# Reshaping a minibinder against a Pseudomonas diguanylate cyclase

The binder covers a surface of this Pseudomonas diguanylate cyclase formed by a largely hydrophobic helix face, neighbouring helices, a proline-rich loop and a short strand. It is a 69-residue minibinder with two helices joined by a loop. All structures and binding effects here come from computation, and none has been measured in a laboratory.

Target: MLFKESVVTLHRELSRGFASNDPADPPASAAALLLVPEWTQALRLQQSLSLMVVTVDHVRAFSGQYGRELAEARLLHIGEVLKATAGRARDSVGRCSADAFMVLLPHTPADGARAVAERCQRAIRAAQVEPLLTASFGAGTLIPRSEAGHSVFFNTVAQLSEDATRAGGDRILTRHFAHSRTGAMRG

Starting binder: SEIEAEIERLKARLRAANVRLEGYFQQIEAADEETPPAEYQRYEDGFYATAKEIVELQTRIWALYRELA

Predicted complex (target, then binder):
Amino acid sequence: MLFKESVVTLHRELSRGFASNDPADPPASAAALLLVPEWTQALRLQQSLSLMVVTVDHVRAFSGQYGRELAEARLLHIGEVLKATAGRARDSVGRCSADAFMVLLPHTPADGARAVAERCQRAIRAAQVEPLLTASFGAGTLIPRSEAGHSVFFNTVAQLSEDATRAGGDRILTRHFAHSRTGAMRG
Amino acid sequence: SEIEAEIERLKARLRAANVRLEGYFQQIEAADEETPPAEYQRYEDGFYATAKEIVELQTRIWALYRELA
């Protein structure tokens, strides 16, 4: 049997992204493009897959005060810092919302993902210029157990990063995922 | 404006890329156990390469719309 499920899923996600012109968020296809292939490979190889979602704290307020151009330049710079810090050949970084990036860490256990998040936080802090803009991290790790569940995994980790921002920002929240069949998250 | 003109150029490229993606998708959908593995791999490689291009174009267009707002 050919393994077409990742292609079918990505095709659907790309079609939905094409239909959206909402300037608030980028197309959901960016997250799917990175996550679906690595989910499938981690499932096949029974390897740990770690995901971080990095929300840039309060970027809308920053944009309102200092302008969209400066806010966007800072977002791009943070993305570059993330790419440089998560620099293994198979690591991926991509913009997944107006104010957030995903960092995908194949074959990485939970303690490795935490270490990468801490390095990324330090790197962002070290690259700070006035006016300051911090980032918050959600991180999760699992071994995929079915071809379904990647969206729940992403959404759970994304929510964790938003929770970190709402809790005051500039912090890292992590979650243990115990039962990852189609539901990638358990609280 | 110059931003609006760039958006329209990127949209044209995006439409062309979507046509190519649909072509690869149809070949993948039509493939079965009789399809030579190297042929299937070419379709899959083309699909993912085109998907990457589409996402890059969508992201660039989205960023330009934010500059307009």

Each step makes replacements in the template, the best design so far, and is judged against it.

## Step 1: E33->G

Binder loop residue E33 touches target M1 and hydrogen-bonds to the backbone of M1 and L2. What happens without its side chain?

Result: Predicted binding is about the same, so the template stays. G33 has no lasting contact, suggesting that these bonds to the target's chain end add little.

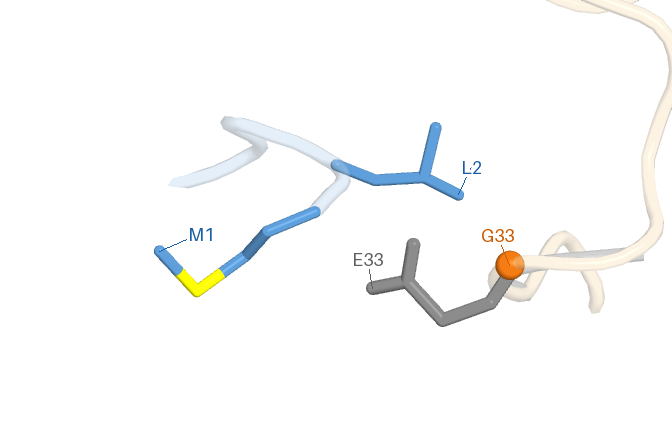
E33->G near target M1 and L2, with the old side chain gray, the new residue orange and target residues blue. These views use one predicted model apiece and draw its polar contacts as dashes; the discussion ignores those that don't recur across predictions.

## Step 2: A69->P

The binder's last residue, A69, makes no regular contact with the target. Does proline matter here?

Result: No real change in binding is expected, and the template is kept. P69 also stays clear of the target.

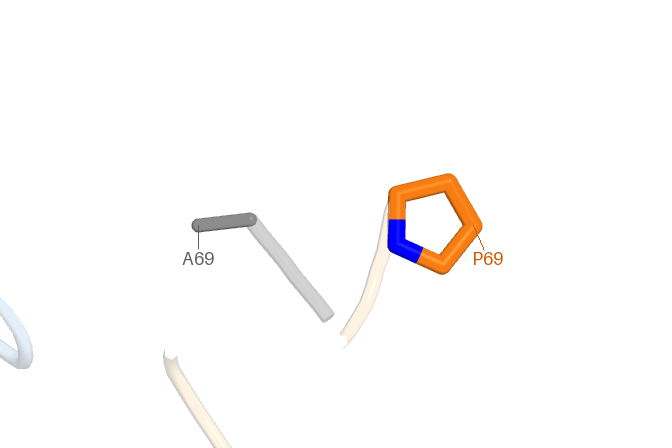
A69->P, with the old binder laid onto the new pose and no target residue close enough to draw.

## Step 3: K52->R and E67->Q

In the binder's second helix, K52 rests against target L33, while E67 has no stable partner. What does this pair of replacements do?

Result: The design is expected to be a stronger binder and becomes the template. R52 only grazes L33 and Q67 finds no partner, but binder R66 gains a salt bridge to target E72. Removing a negative charge near that acidic residue may help, though neither replacement is tested alone.

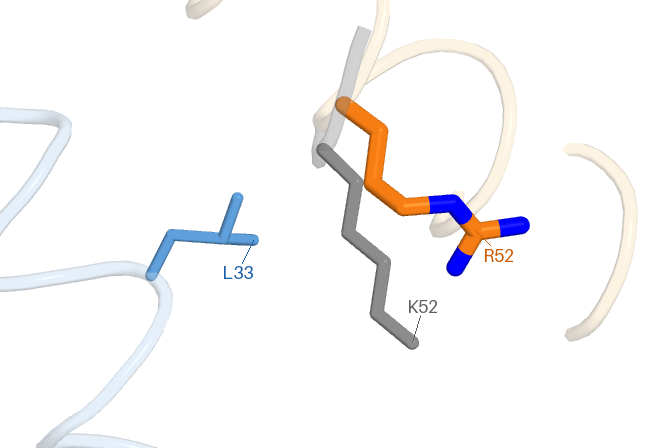
K52->R beside target L33.

## Step 4: I28->V, E44->Q and T59->I

Binder I28, in the first helix, contacts target K4 and V7. In the second, E44 brushes target F3 and V7, and T59 brushes P27. How does the trio fare?

Result: A stronger binder is expected, and all three replacements enter the template. V28 keeps the V7 contact and a backbone bond to K4, Q44 hydrogen-bonds to the F3 backbone, and I59 lies against target R95. Binder Y48, A51 and R52 gain contacts with target P37, L10 and L34, while V55 loses some. The second helix may sit better, but the credit cannot be divided.

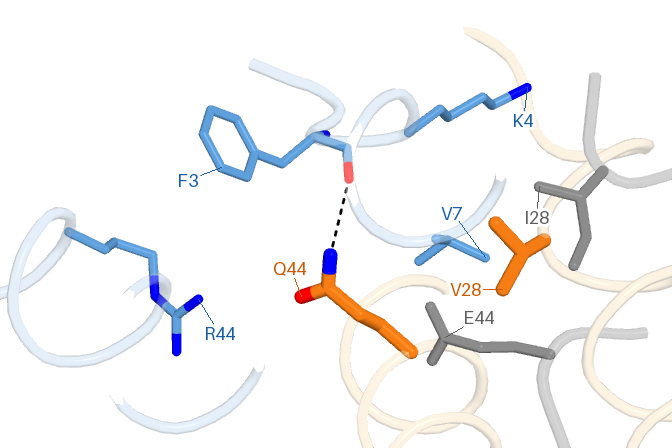
I28->V and E44->Q with target F3, K4, V7 and R44.

## Step 5: R66->Q

Binder R66, late in the second helix, forms a salt bridge with target E72 and lies near target R68 and R95. What follows from making it neutral?

Result: This version is expected to be a stronger binder and takes over as the template. Q66 has no persistent contact, while binder L14 and R15 now reach target F18, and E56 reaches R95. Relief from repulsion by two arginines probably outweighs the lost salt bridge.

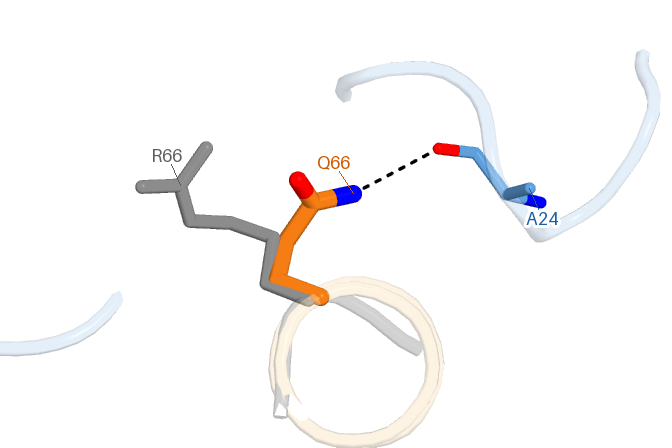
R66->Q near target A24, with the old binder laid onto the new pose.

## Step 6: N18->R, A31->S and Y40->I

Binder N18, in the first helix, touches target F18. Loop residue A31 makes a backbone hydrogen bond to target K4, and Y40, in the second helix, leans on K4. What do these replacements bring?

Result: A much weaker binder is expected, so the template stands. The binder shifts position: R18 still meets F18, but S31 hardly reaches K4 and I40 loses touch. This step alone cannot assign the blame.

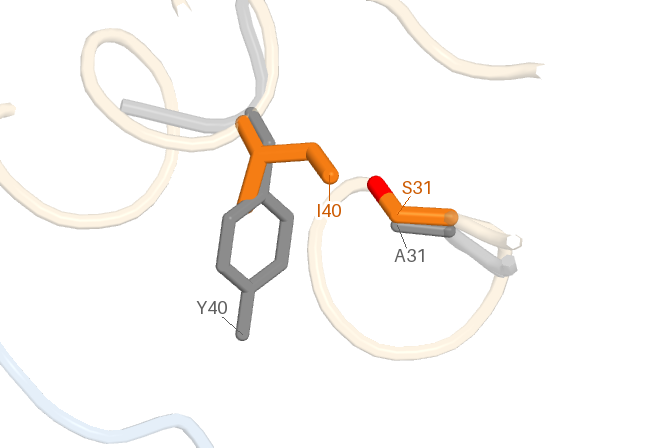
Y40->I and A31->S, with the old binder laid onto the new pose and no target residue close enough to draw.

## Step 7: E29->M and A69->V

Binder E29, ending the first helix, skims target K4 and V8, and A69 has no partner. Do hydrophobic side chains make a difference?

Result: Expected binding is essentially unchanged, and neither replacement is kept. M29 contacts K4 and V8 and bonds to K4 through the backbone, while V69 remains free. Extra contact at this edge apparently adds little.

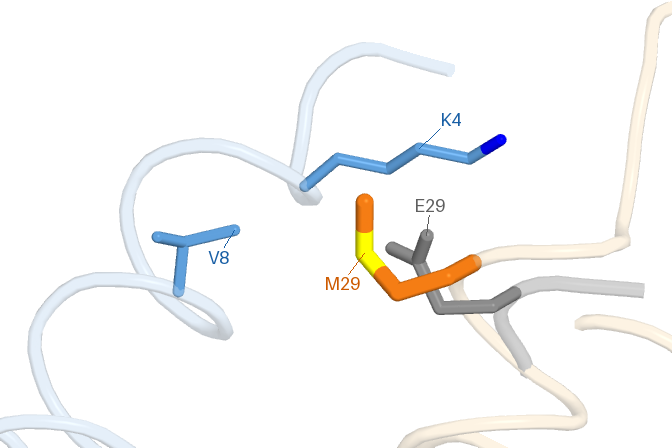
E29->M with target K4 and V8.

## Step 8: N18->R

Binder N18 sits against target F18. What does arginine do on its own?

Result: The design is expected to be a far weaker binder and is dropped. R18 touches F18, but binder L14 and R15 lose that ring, and A51 loses target L10. The long, charged side chain probably disrupts the fit around F18. This replacement could by itself account for step 6.

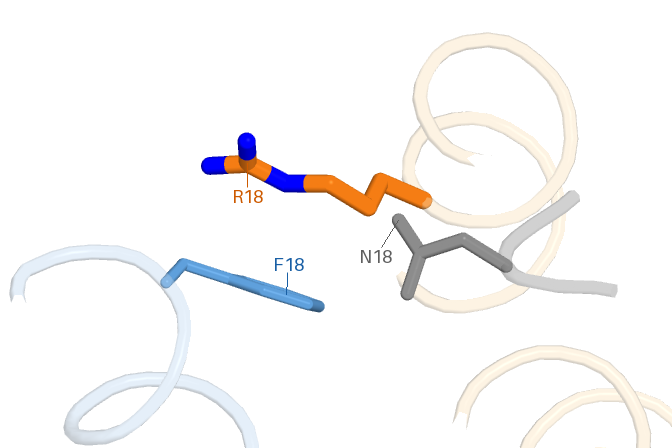
N18->R against target F18.

## Step 9: I59->V

Binder I59 nestles against target P27, R95, C96 and S97. Does one carbon fewer matter?

Result: Valine is expected to give a weaker binder, so the template keeps I59. V59 touches the same four residues, so the contacts alone do not explain the loss. It may fill the space less completely.

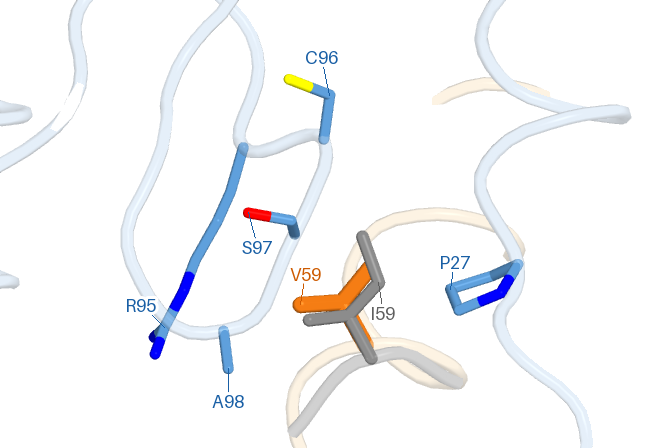
I59->V among target P27, R95, C96, S97 and A98.

## Step 10: Y40->V and E56->S

Binder Y40 contacts target K4, and E56, in the second helix, contacts target R95. What happens when both shrink?

Result: Expect a much weaker binder, which leaves the template as it is. Neither new residue holds a contact, and the binder moves. Losing the aromatic ring, the negative charge near R95, or both could be responsible.

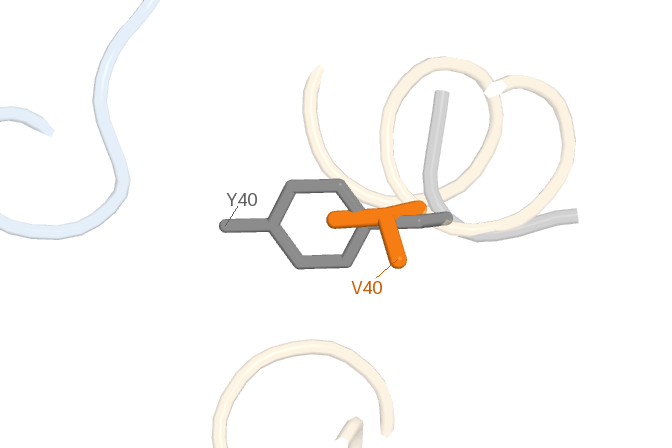
Y40->V, with the old binder laid onto the new pose and no target residue close enough to draw.

## Step 11: E29->M, A31->S and Y40->I

Binder E29 lightly touches target K4 and V8, A31 bonds to K4, and Y40 rests on it. How does this combination compare?

Result: It is expected to be a far weaker binder and is set aside. M29 touches K4, V7 and V8, S31 keeps the backbone bond, and I40 contacts target F3 instead of K4. Since M29 was tolerated in step 7, suspicion falls on the other two.

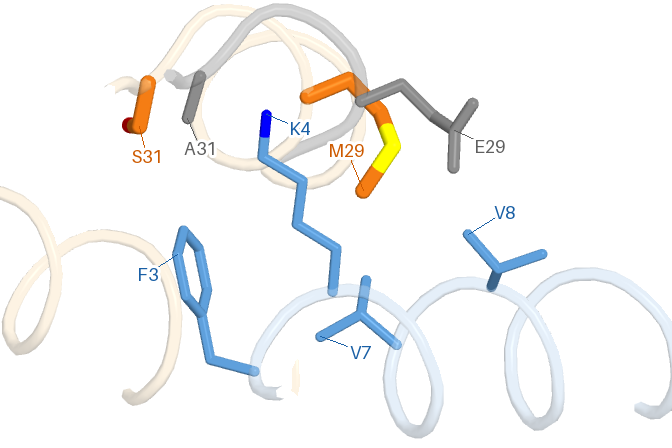
E29->M and A31->S with target F3, K4, V7 and V8.

## Step 12: Y48->L, W62->Q and Q67->D

Along the binder's second helix, Y48 covers target V7, L10 and P37, W62 covers P26, P27 and A98, and Q67 now hydrogen-bonds to R68. What comes of exchanging two rings and adding an acid?

Result: A weaker binder is expected, and the template remains. The binder settles differently, with L48 on target L2 and Q62 touching P26 and A98 and bonding to the A98 backbone. D67 bonds to target S63 and forms a salt bridge with R68. These polar gains probably fail to repay the lost aromatic packing.

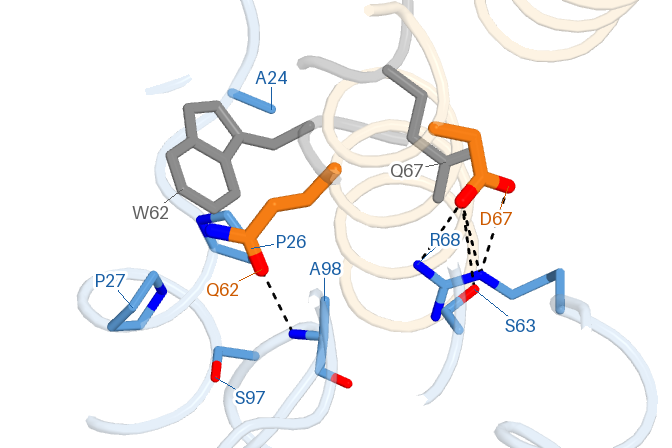
W62->Q and Q67->D with target A24, P26, P27, S63, R68, S97 and A98.

## Step 13: A31->S

Binder A31 makes a backbone hydrogen bond to target K4. What does serine alone do?

Result: The design is expected to bind about as well, and the template keeps alanine. S31 preserves the bond, which needs no particular side chain. By elimination, Y40->I is the likeliest cause of the loss in step 11.

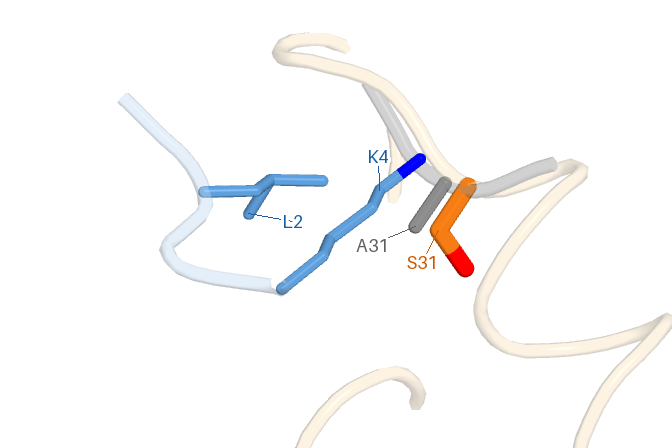
A31->S near target L2 and K4.

## Step 14: L14->V, R52->S and I59->D

Binder L14 touches target F18, R52 touches L34, and I59 touches P27 and R95 through S97. How do two shorter side chains and an aspartate fare?

Result: The design is expected to be a much weaker binder and is not kept. The pose changes, V14 loses F18, and S52 and D59 only graze target L33 and P27, respectively. Charge in a hydrophobic spot is plausibly costly, but all three positions lose packing.

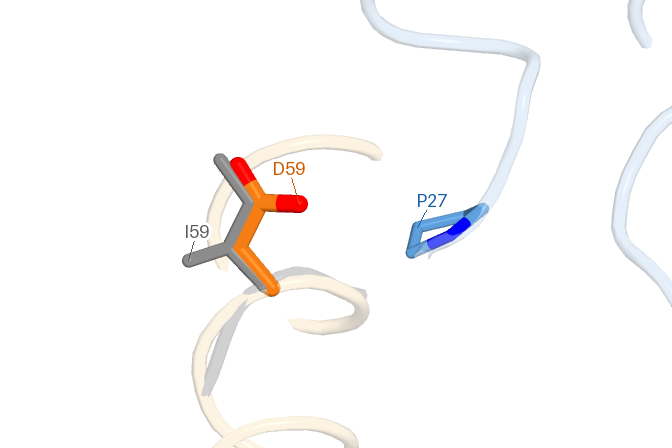
I59->D near target P27, with the old binder laid onto the new pose.

## Step 15: E22->N

Binder E22, in the first helix, both hydrogen-bonds to and lies against target H11. What does a shorter, neutral side chain do?

Result: Asparagine is expected to make a weaker binder, so E22 stays. N22 keeps the hydrogen bond but loses the packing, suggesting that glutamate's length or charge matters.

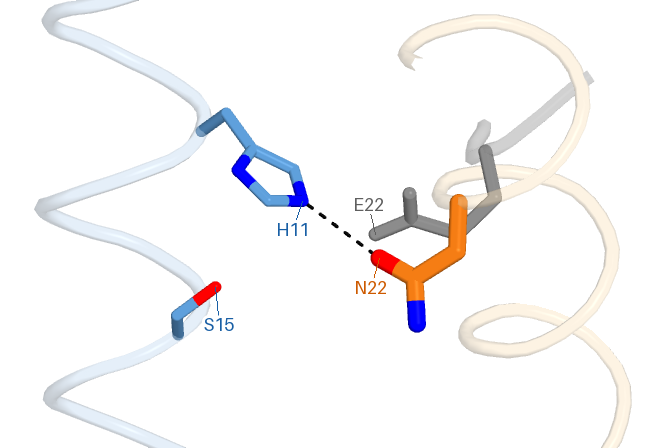
E22->N with target H11 and S15.

## The final design

The best design is the template from step 5, carrying I28->V, E44->Q, K52->R, T59->I, R66->Q and E67->Q. It is expected to be a far stronger binder than the start, and its interface is modelled with confidence.

Final binder: SEIEAEIERLKARLRAANVRLEGYFQQVEAADEETPPAEYQRYQDGFYATAREIVELQIRIWALYQQLA

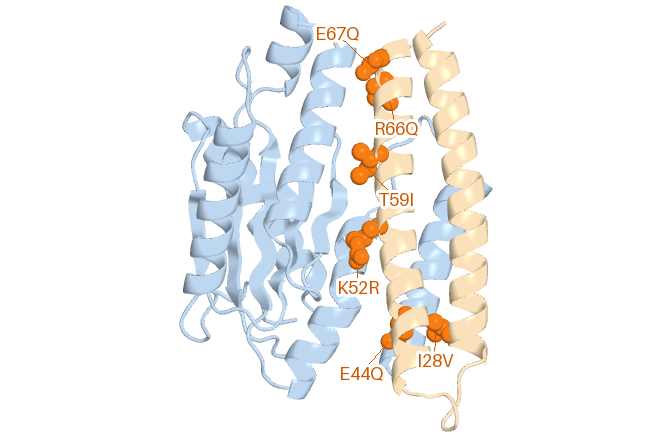
The final complex, with the target pale blue, the binder pale orange and side chains that differ from the start as orange spheres.

## What this target wants

The predictions favor hydrophobic cover for target V7, L10, H11 and L14, supplied by binder L21, F25, F47 and Y48, with glutamate at binder position 22 bonding to H11. F47, L21 and F25 are never varied, so their role is inferred from contacts. Around target F18, the favored arrangement is binder L14, R15 and a compact N18.

Further along, the predictions prefer isoleucine over valine at binder position 59, against target P27 and the R95 strand, and neutral glutamine at 66. Combined replacements also point to keeping binder Y40 beside target K4 and, less certainly, Y48, E56 and W62.

The changes to avoid are arginine at binder position 18, positive charge near target R68 and R95, and smaller side chains at packed positions. The replacements tried at binder positions 29, 31, 33 and 69 appear to matter little.